# A nanobody against a Bacteroidota ABM domain-containing protein

Target: MFVRLTFLTIQSKDAEKMKRIYIDKITPVVKAQKGNVGIRLLEPVKGENPEYVSLTEWQTAADAEAYEASGTYRQLVDSLKDMYTAKPVLKTYNVVESKVAITP

Starting nanobody, numbered sequentially like the target: EVQLQASGGGLVQAGGSLRLSCAASRSISDAVLVGWYRQAPGKQRELVASILDDDSIYYPDSVKGRFAISRDNAENTVYLQMNSLKPEDTAVYYCNTIYKDAGDFWGQGTQVTVSS

Computed backbone of the complex, before any changes:
């Protein structure tokens, strides 16, 4: 499991519009990409760090790389460009799995 | 179910042009993305052009300046104009549409072969 986190700092006035665009456009486009396992938007809790996080999960790092190399990621990030207060930041992760042994 | 019919492929000499068409059975004005992908033998499928519902258009560097995507919402048709074709452009070209409530749909593809 390979994870991409995009950190988005969104103008307060644009937050509801950004969330609607994420649900209506970004989500279906990303879910259609080869190897996408999941997508979700994280909203900051009150009084916490000011960033939204777009979390995408991928079967393999190669699938996530193909998504970025295709330009689809950049096109989607740029579709929100007028709403940012700071440049988006991408960070990538491998999942460290916690196993519960279920052995007969 | 959305059906997509891609056409316009063929054999062309390097430096030549082709225009691909993709007729959709559902209104493309509702699509969040319309686009074209290609796949050469032994390679991964790659995006060559897309239009989002905000009319933004994307091309990867490999085709930028040579390919032009367009759409005709009245005819439910997506086009790909391919100019200055190179042997590296040889592939099966697939049209694609994505809808927020129905997901993604793919055409059968049309073969483009560019001879040197």
């Amino acid at each position: 499991m390979f994870v991409r986190l995009t950190f988005l700092t969104i103008q307060s006035k644009d937050a509801e519009k950004m969330k609607r665009i994420y649900i209506d456009k970004i989500t279906p486009v990303v879910k259609a990409q080869k190897g996408n396992v999941g997508i979700r938007l994280l909203e900051p809790v009150k009084g916490e760090n000011p960033e939204y996080v777009s979390l995408t999960e991928w079967q393999t790092a190669a699938d996530a790389e193909a998504y970025e190399a295709s330009g689809t990621y950049r096109q989607l990030v740029d579709s929100l460009k007028d709403m940012y207060t700071a440049k988006p930041v991408l960070k990538t992760y491998n999942v460290v799995e916690s196993k519960v042994a279920i052995t007969p | 179910e959305v059906q997509l019919q891609a056409s316009g492929g063929g054999l062309v000499q390097a430096g030549g042009s082709l225009r691909l068409s993709c007729a959709a059975s559902r209104s493309i004005s509702d699509a969040v993305l319309v686009g074209w992908y290609r796949q050469a033998p032994g390679k991964q499928r790659e995006l060559v052009a897309s239009i989002l519902d905000d009319d933004s258009i994307y091309y990867p560097d490999s085709v930028k300046g040579r390919f032009a995507i367009s759409r005709d919402n009245a005819e439910n048709t997506v086009y790909l104009q391919m100019n200055s074709l190179k042997p590296e452009d040889t592939a099966v070209y697939y049209c694609n549409t994505i809808y927020k409530d129905a997901g993604d749909f793919w055409g059968q593809g049309t073969q483009v072969t560019v001879s040197s």

All structures and changes in binding are computational predictions, unconfirmed by measurement.

## CDR2 and the surface around target Q75

Round 1. S50→D + L52→F + Y58→W in the binder is expected to lower affinity for the target sharply. In the starting design, these CDR2 residues surround target Q75: S50 hydrogen-bonds to it, L52 rests against it and L76, and Y58 covers it along with S70 and G71. The variant cannot be placed reliably. Added charge and bulk may overcrowd this patch.

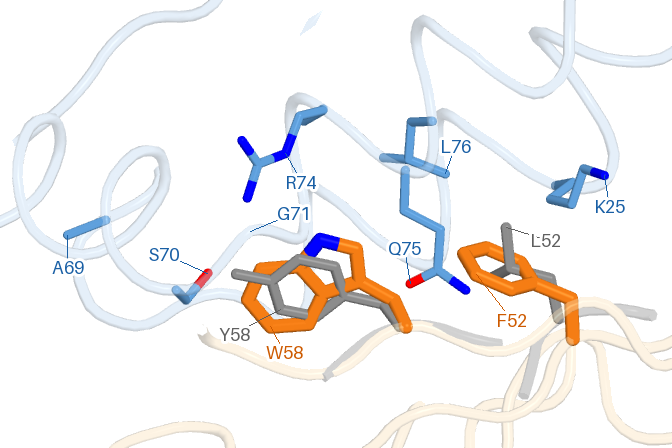
Y58→W and L52→F on the earlier pose near target S70, G71, Q75 and L76, with old side chains gray, new ones orange and target residues blue. Each close-up shows one of several predicted models, with close polar atoms joined by dashes; the text goes by what most predictions agree on, which may be fewer bonds.

Round 2. The I57→K variant's predicted affinity is lower than that of the incumbent, still the starting design. I57 in CDR2 only grazes target Q75, and the lysine variant has no dependable pose. So marginal a contact does not explain the loss.

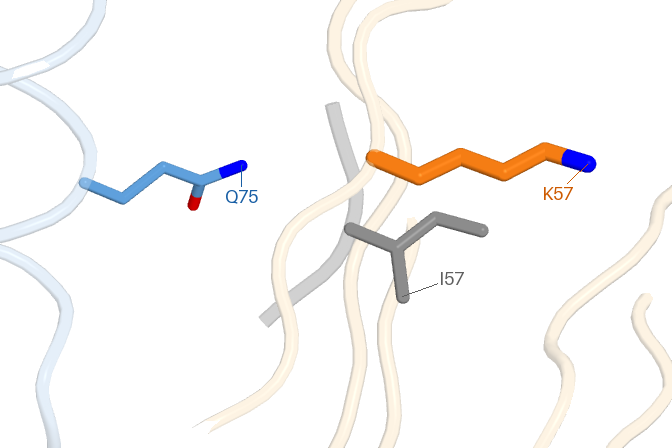
I57→K beside target Q75.

Round 3. Prediction: I57→K + Y58→N + D104→R strengthens binding. The small amide of N58 keeps contact with target G71 and Q75 and adds a hydrogen bond to the S70 backbone. In CDR3, R104 lies against target A32 as D104 did, but also hydrogen-bonds to its backbone. K57 remains peripheral. Since I57→K alone was unfavorable, the new donors plausibly supply the gain. All three replacements carry forward.

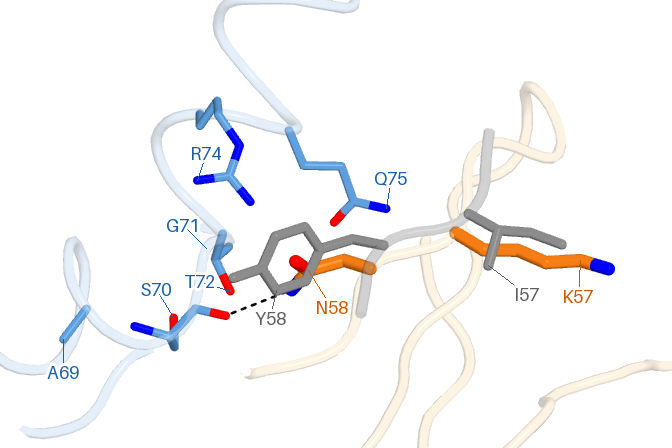
Y58→N and I57→K near target S70, G71 and Q75.

Round 4. V32→L + L52→I + N58→D performs far worse than the incumbent in prediction. Binder V32 in CDR1 and L52 both touched target K25, with L52 also reaching Q75 and L76. No trustworthy pose emerges. Aspartate lacks the donor N58 offered the target S70 backbone, though the reshaped hydrophobic residues may also contribute.

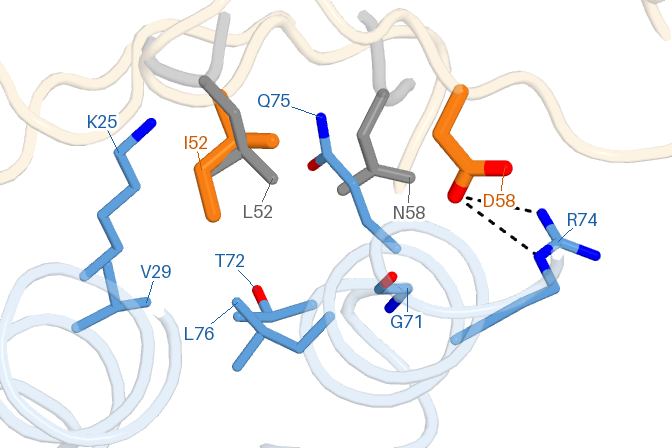
N58→D and L52→I near target K25, G71, Q75 and L76.

## CDR1 and the edges of CDR2

Round 5. In the L33→M variant, modelled binding is about as strong as in the incumbent. Either side chain at this CDR1 position sits against target V29, which appears to accept both hydrophobic shapes. Binder K100 picks up contact with target P28, without evident benefit. The incumbent stays.

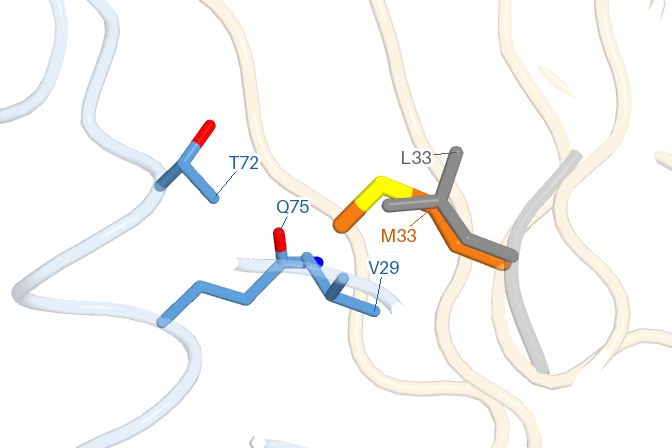
L33→M beside target V29.

Round 6. S56→Y in the binder is expected to raise affinity. This CDR2 serine hydrogen-bonded to target Q75 through both backbone and side chain. Tyrosine keeps the backbone bond, lies along Q75 and D78, and hydrogen-bonds to D78. Its longer reach seems to outweigh a new approach between the like charges of binder K64 and target R74. The replacement is adopted.

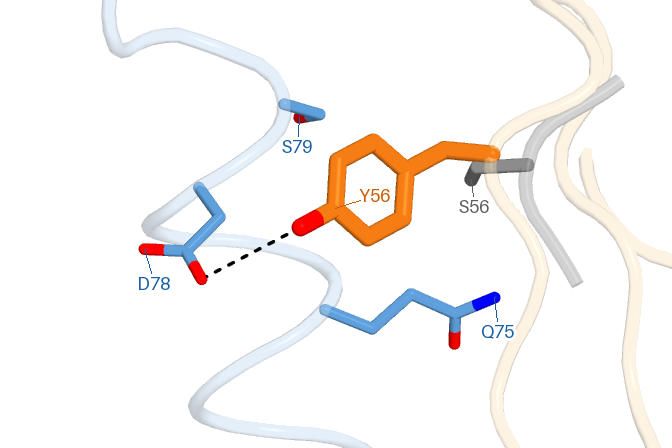
S56→Y near target Q75, D78 and S79.

Round 7. The L33→M + D54→E + Y56→S variant's computed affinity is higher than the incumbent's. M33 stays on target V29. In CDR2, E54 gives up the salt bridge D54 made with target K25 and finds no lasting partner, while S56 loses D78 but retains its backbone bond to Q75. These contacts do not account for the gain. Binder D53 still pairs with K25, perhaps making a second acid dispensable. This variant becomes the incumbent.

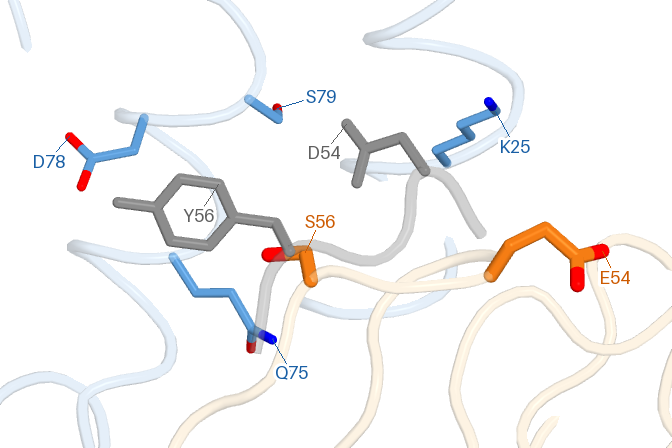
Y56→S and D54→E near target K25, Q75 and D78.

Round 8. Prediction: M33→L + K57→T + N58→A greatly weakens binding. The model yields no reliable placement. Leucine and methionine looked interchangeable against target V29 earlier, and K57 hardly reaches Q75. Suspicion therefore falls on alanine, whose side chain cannot make N58's hydrogen bond to the target S70 backbone.

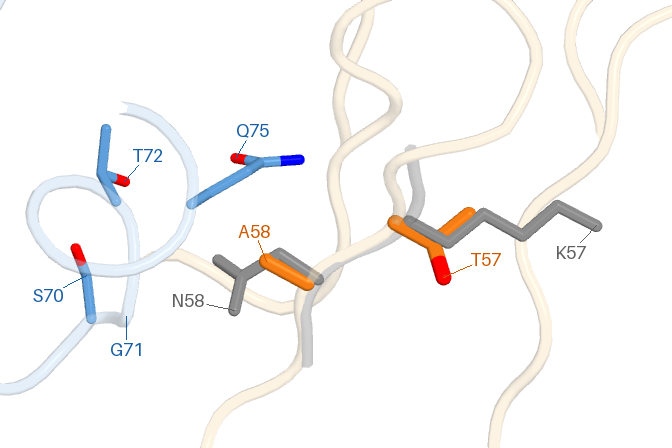
N58→A and K57→T on the earlier pose near target S70, G71 and Q75.

## The CDR2 core and CDR3 along the target's P28–A32 stretch

Round 9. S50→L + L52→F + R104→L is predicted to perform worse than the incumbent. L50 cannot keep serine's hydrogen bond to target Q75, and F52 leaves Q75 and L76 for K25 and V29. L104 still touches target A32. The binder shifts, gaining framework hydrogen bonds from Y37 to target T72 and from L47 to target S70, but losing S56's bond to Q75. Greater bulk in CDR2 may push it out of register.

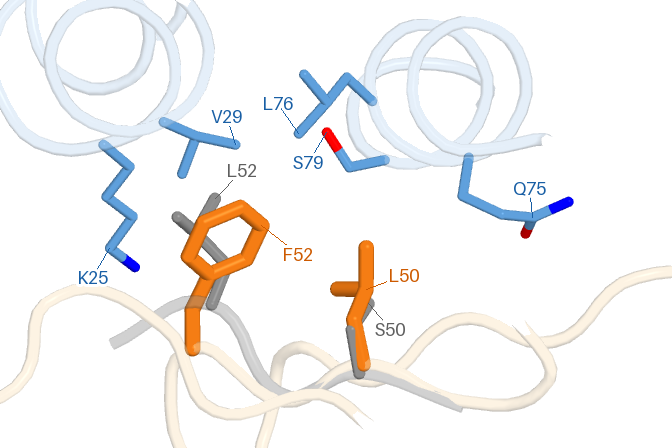
L52→F and S50→L near target K25, V29, Q75 and L76, with the old binder laid onto the new pose.

Round 10. In the I98→T + K100→T + R104→V variant, computed binding is far weaker than in the incumbent. These CDR3 residues held one stretch of the target: I98 across P28, V29 and A32, K100 in a salt bridge with D24, and R104 on A32. No convincing pose remains. Shorter side chains probably sacrifice both hydrophobic cover and charge pairing.

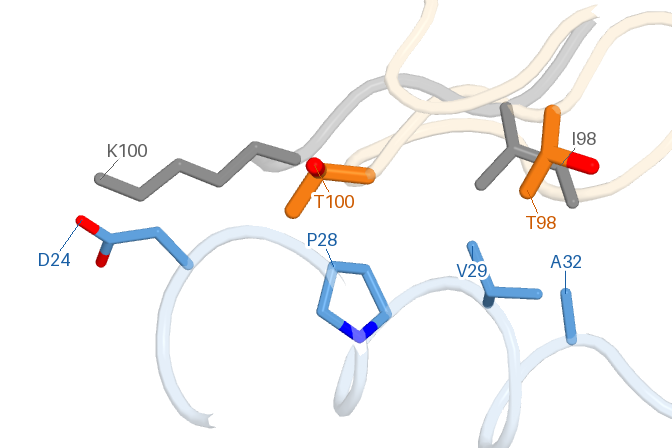
I98→T and K100→T near target D24, P28, V29 and A32.

Round 11. N58→F + I98→V + R104→Q is expected to lower affinity substantially. F58 abandons target S70 and G71 to lie against R74, Q75 and D78. The shorter V98 no longer reaches target A32, although Q104 touches it and hydrogen-bonds to its backbone. Binder L52 and S56 lose their hold on Q75, and new framework bonds to target S70 and T72 apparently fail to compensate.

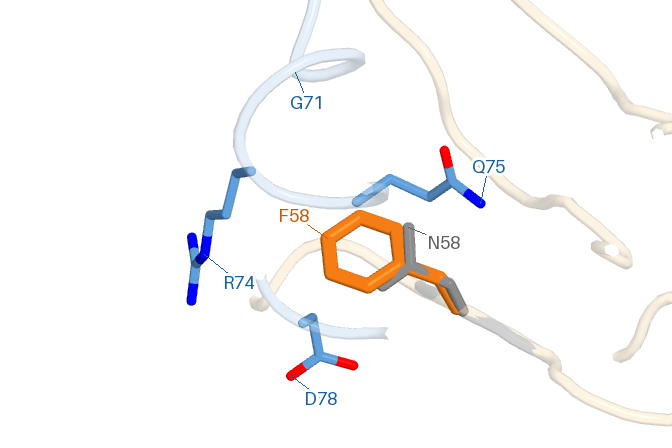
N58→F near target G71, R74, Q75 and D78, with the old binder laid onto the new pose.

Round 12. The M33→L + K57→T + N58→F variant's predicted affinity is much lower than the incumbent's. L33 still meets target V29, and T57 skims Q75 as lysine did. F58 covers target G71 and Q75 but cannot donate to the S70 backbone. With little else lost, this points to the hydrogen bond at 58, although no variant isolates it.

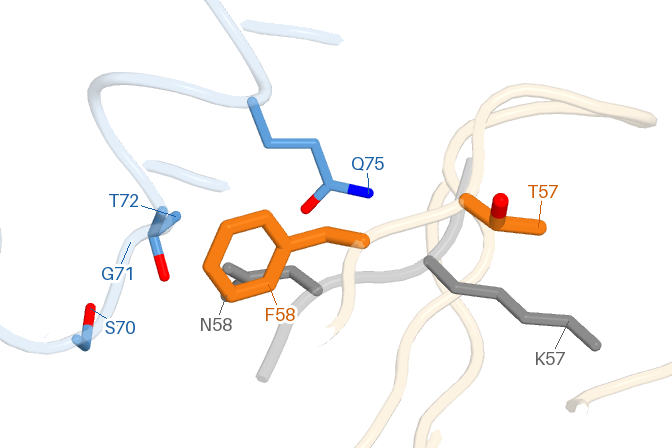
N58→F and K57→T near target S70, G71 and Q75.

Round 13. Prediction: S56→A + I98→F + Y99→P markedly weakens binding. The binder docks differently. A56 moves from target Q75 to I21 and S79, and F98 leaves P28, V29 and A32 for Q75. In CDR3, Y99 had only brushed target P28, and P99 brushes Q33 and T72. An oversized ring or a proline-constrained loop could explain the rearrangement.

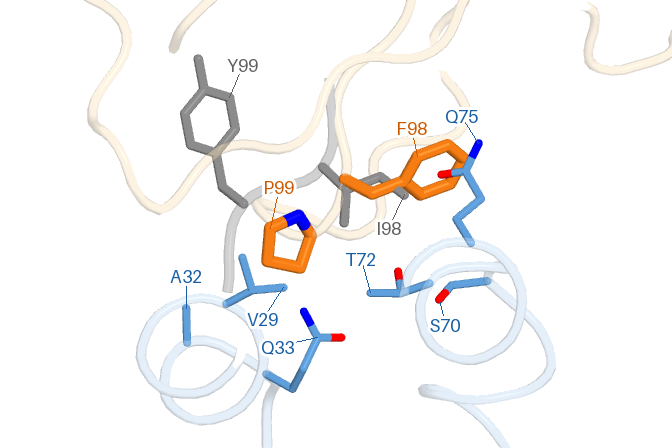
I98→F and Y99→P near target V29, A32, T72 and Q75, with the old binder laid onto the new pose.

## Across the three loops

Round 14. V32→T + S50→N + Y99→E performs worse than the incumbent in the model. T32 keeps contact with target K25, N50 still hydrogen-bonds to Q75, and E99 stays on the fringe of P28. Binder R104 even recovers a bond to the target A32 backbone that the incumbent lacks. The contacts leave the decline unexplained.

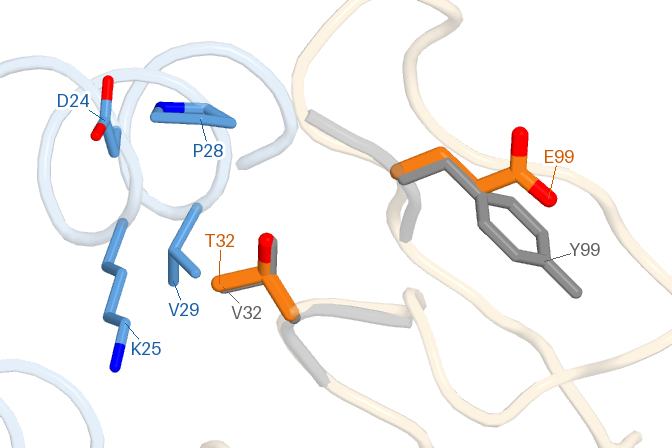
V32→T and Y99→E near target D24, K25 and P28.

Round 15. In the N58→K + I98→V + A102→G variant, binding is predicted to be far weaker than in the incumbent. Its position on the target is uncertain. Lysine may be too long to reproduce N58's bond to target S70, and valine offers less cover for P28, V29 and A32. A102 had no stable target contact, but glycine could loosen CDR3.

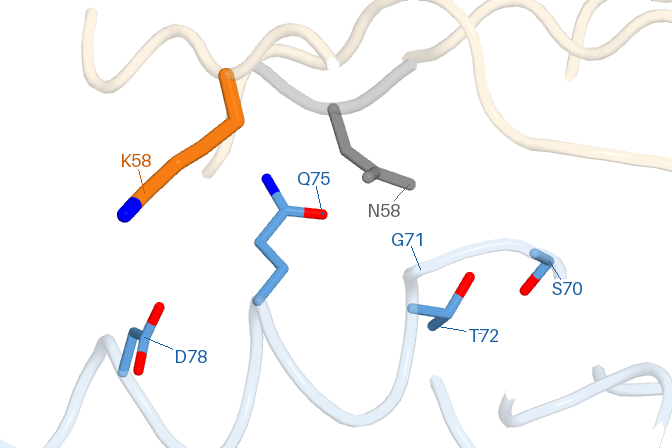
N58→K near target S70, G71 and Q75.

Round 16. V32→M + S50→G + L52→V is expected to reduce affinity greatly. The binder adopts another pose, with M32 reaching target V29 as well as K25. G50 has no hydroxyl for target Q75, and V52 trades Q75 and L76 for I21, K25 and S79. Trimming both CDR2 side chains plausibly releases the grip around Q75.

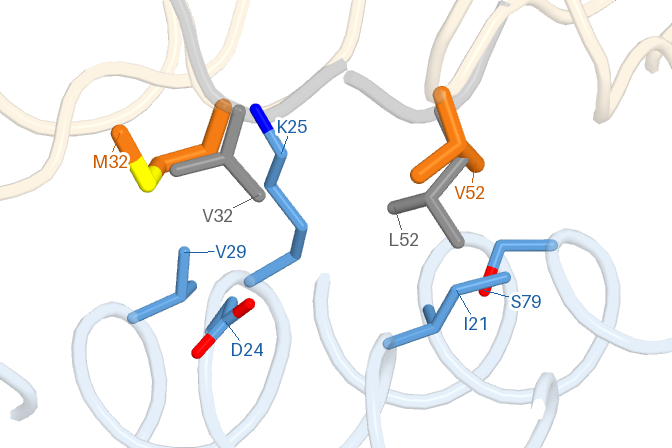
L52→V and V32→M near target I21, K25, V29 and S79, with the old binder laid onto the new pose.

Round 17. The R104→K variant's modelled affinity is lower than the incumbent's. Lysine keeps the charge and the contact with target A32, and adds a backbone hydrogen bond there. The contacts thus offer no reason for the loss, but positive charge alone seems insufficient to replace arginine.

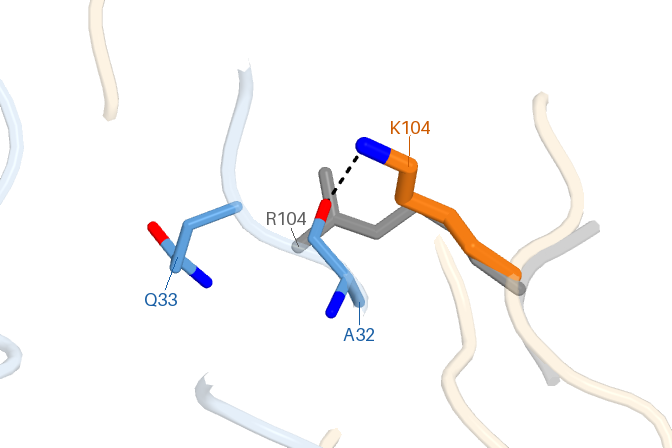
R104→K beside target A32 and Q33.

Round 18. Prediction: I51→L + K57→G + Y99→H leaves binding about as it is. Before and after, CDR2 positions 51 and 57 scarcely touch target Q75, and 99 scarcely touches P28. The backbone hydrogen bond to Q75 passes from binder S56 to S50, and V32 gains contact with target P28. These peripheral positions appear to tolerate this combination. The incumbent stays.

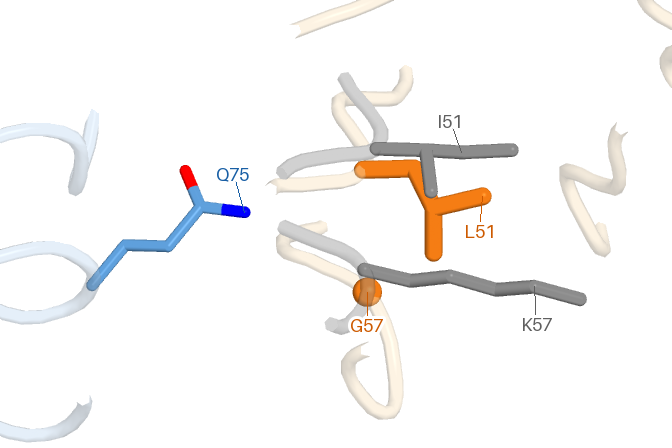
I51→L and K57→G beside target Q75.

## What the target favors

The best design comes from round 7 and carries L33→M + D54→E + I57→K + Y58→N + D104→R. It is predicted to bind far better than the start, with a confidently modelled interface.

Final nanobody: EVQLQASGGGLVQAGGSLRLSCAASRSISDAVMVGWYRQAPGKQRELVASILDEDSKNYPDSVKGRFAISRDNAENTVYLQMNSLKPEDTAVYYCNTIYKDAGRFWGQGTQVTVSS

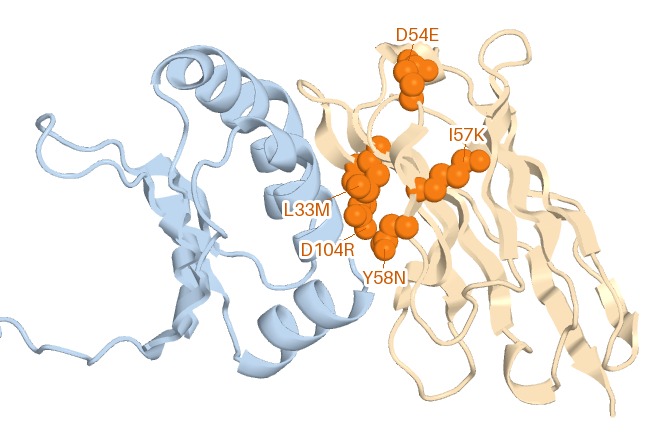
The whole final complex, with the target pale blue, the binder pale orange and side chains that differ from the start as orange spheres.

Around target Q75, the predictions favor a small hydrogen-bonding serine at binder position 50, leucine at 52 against Q75 and L76, and a backbone bond from 56, where tyrosine can also reach D78. Asparagine at 58 supplies a compact donor for the target S70 backbone, with framework L47 also resting on S70.

Along target D24–A32, they favor hydrophobic side chains of moderate size: V32 on K25, methionine or leucine at 33 on V29, and I98 across P28, V29 and A32. Binder D53 and K100 provide opposite charges for target K25 and D24, and arginine is preferred to lysine at 104.

The predictions argue against replacing N58, resizing S50 and L52 together, or altering I98, although that evidence comes from combined replacements. Extra contacts alone are a poor guide, since several variants gain some while their predicted binding falls.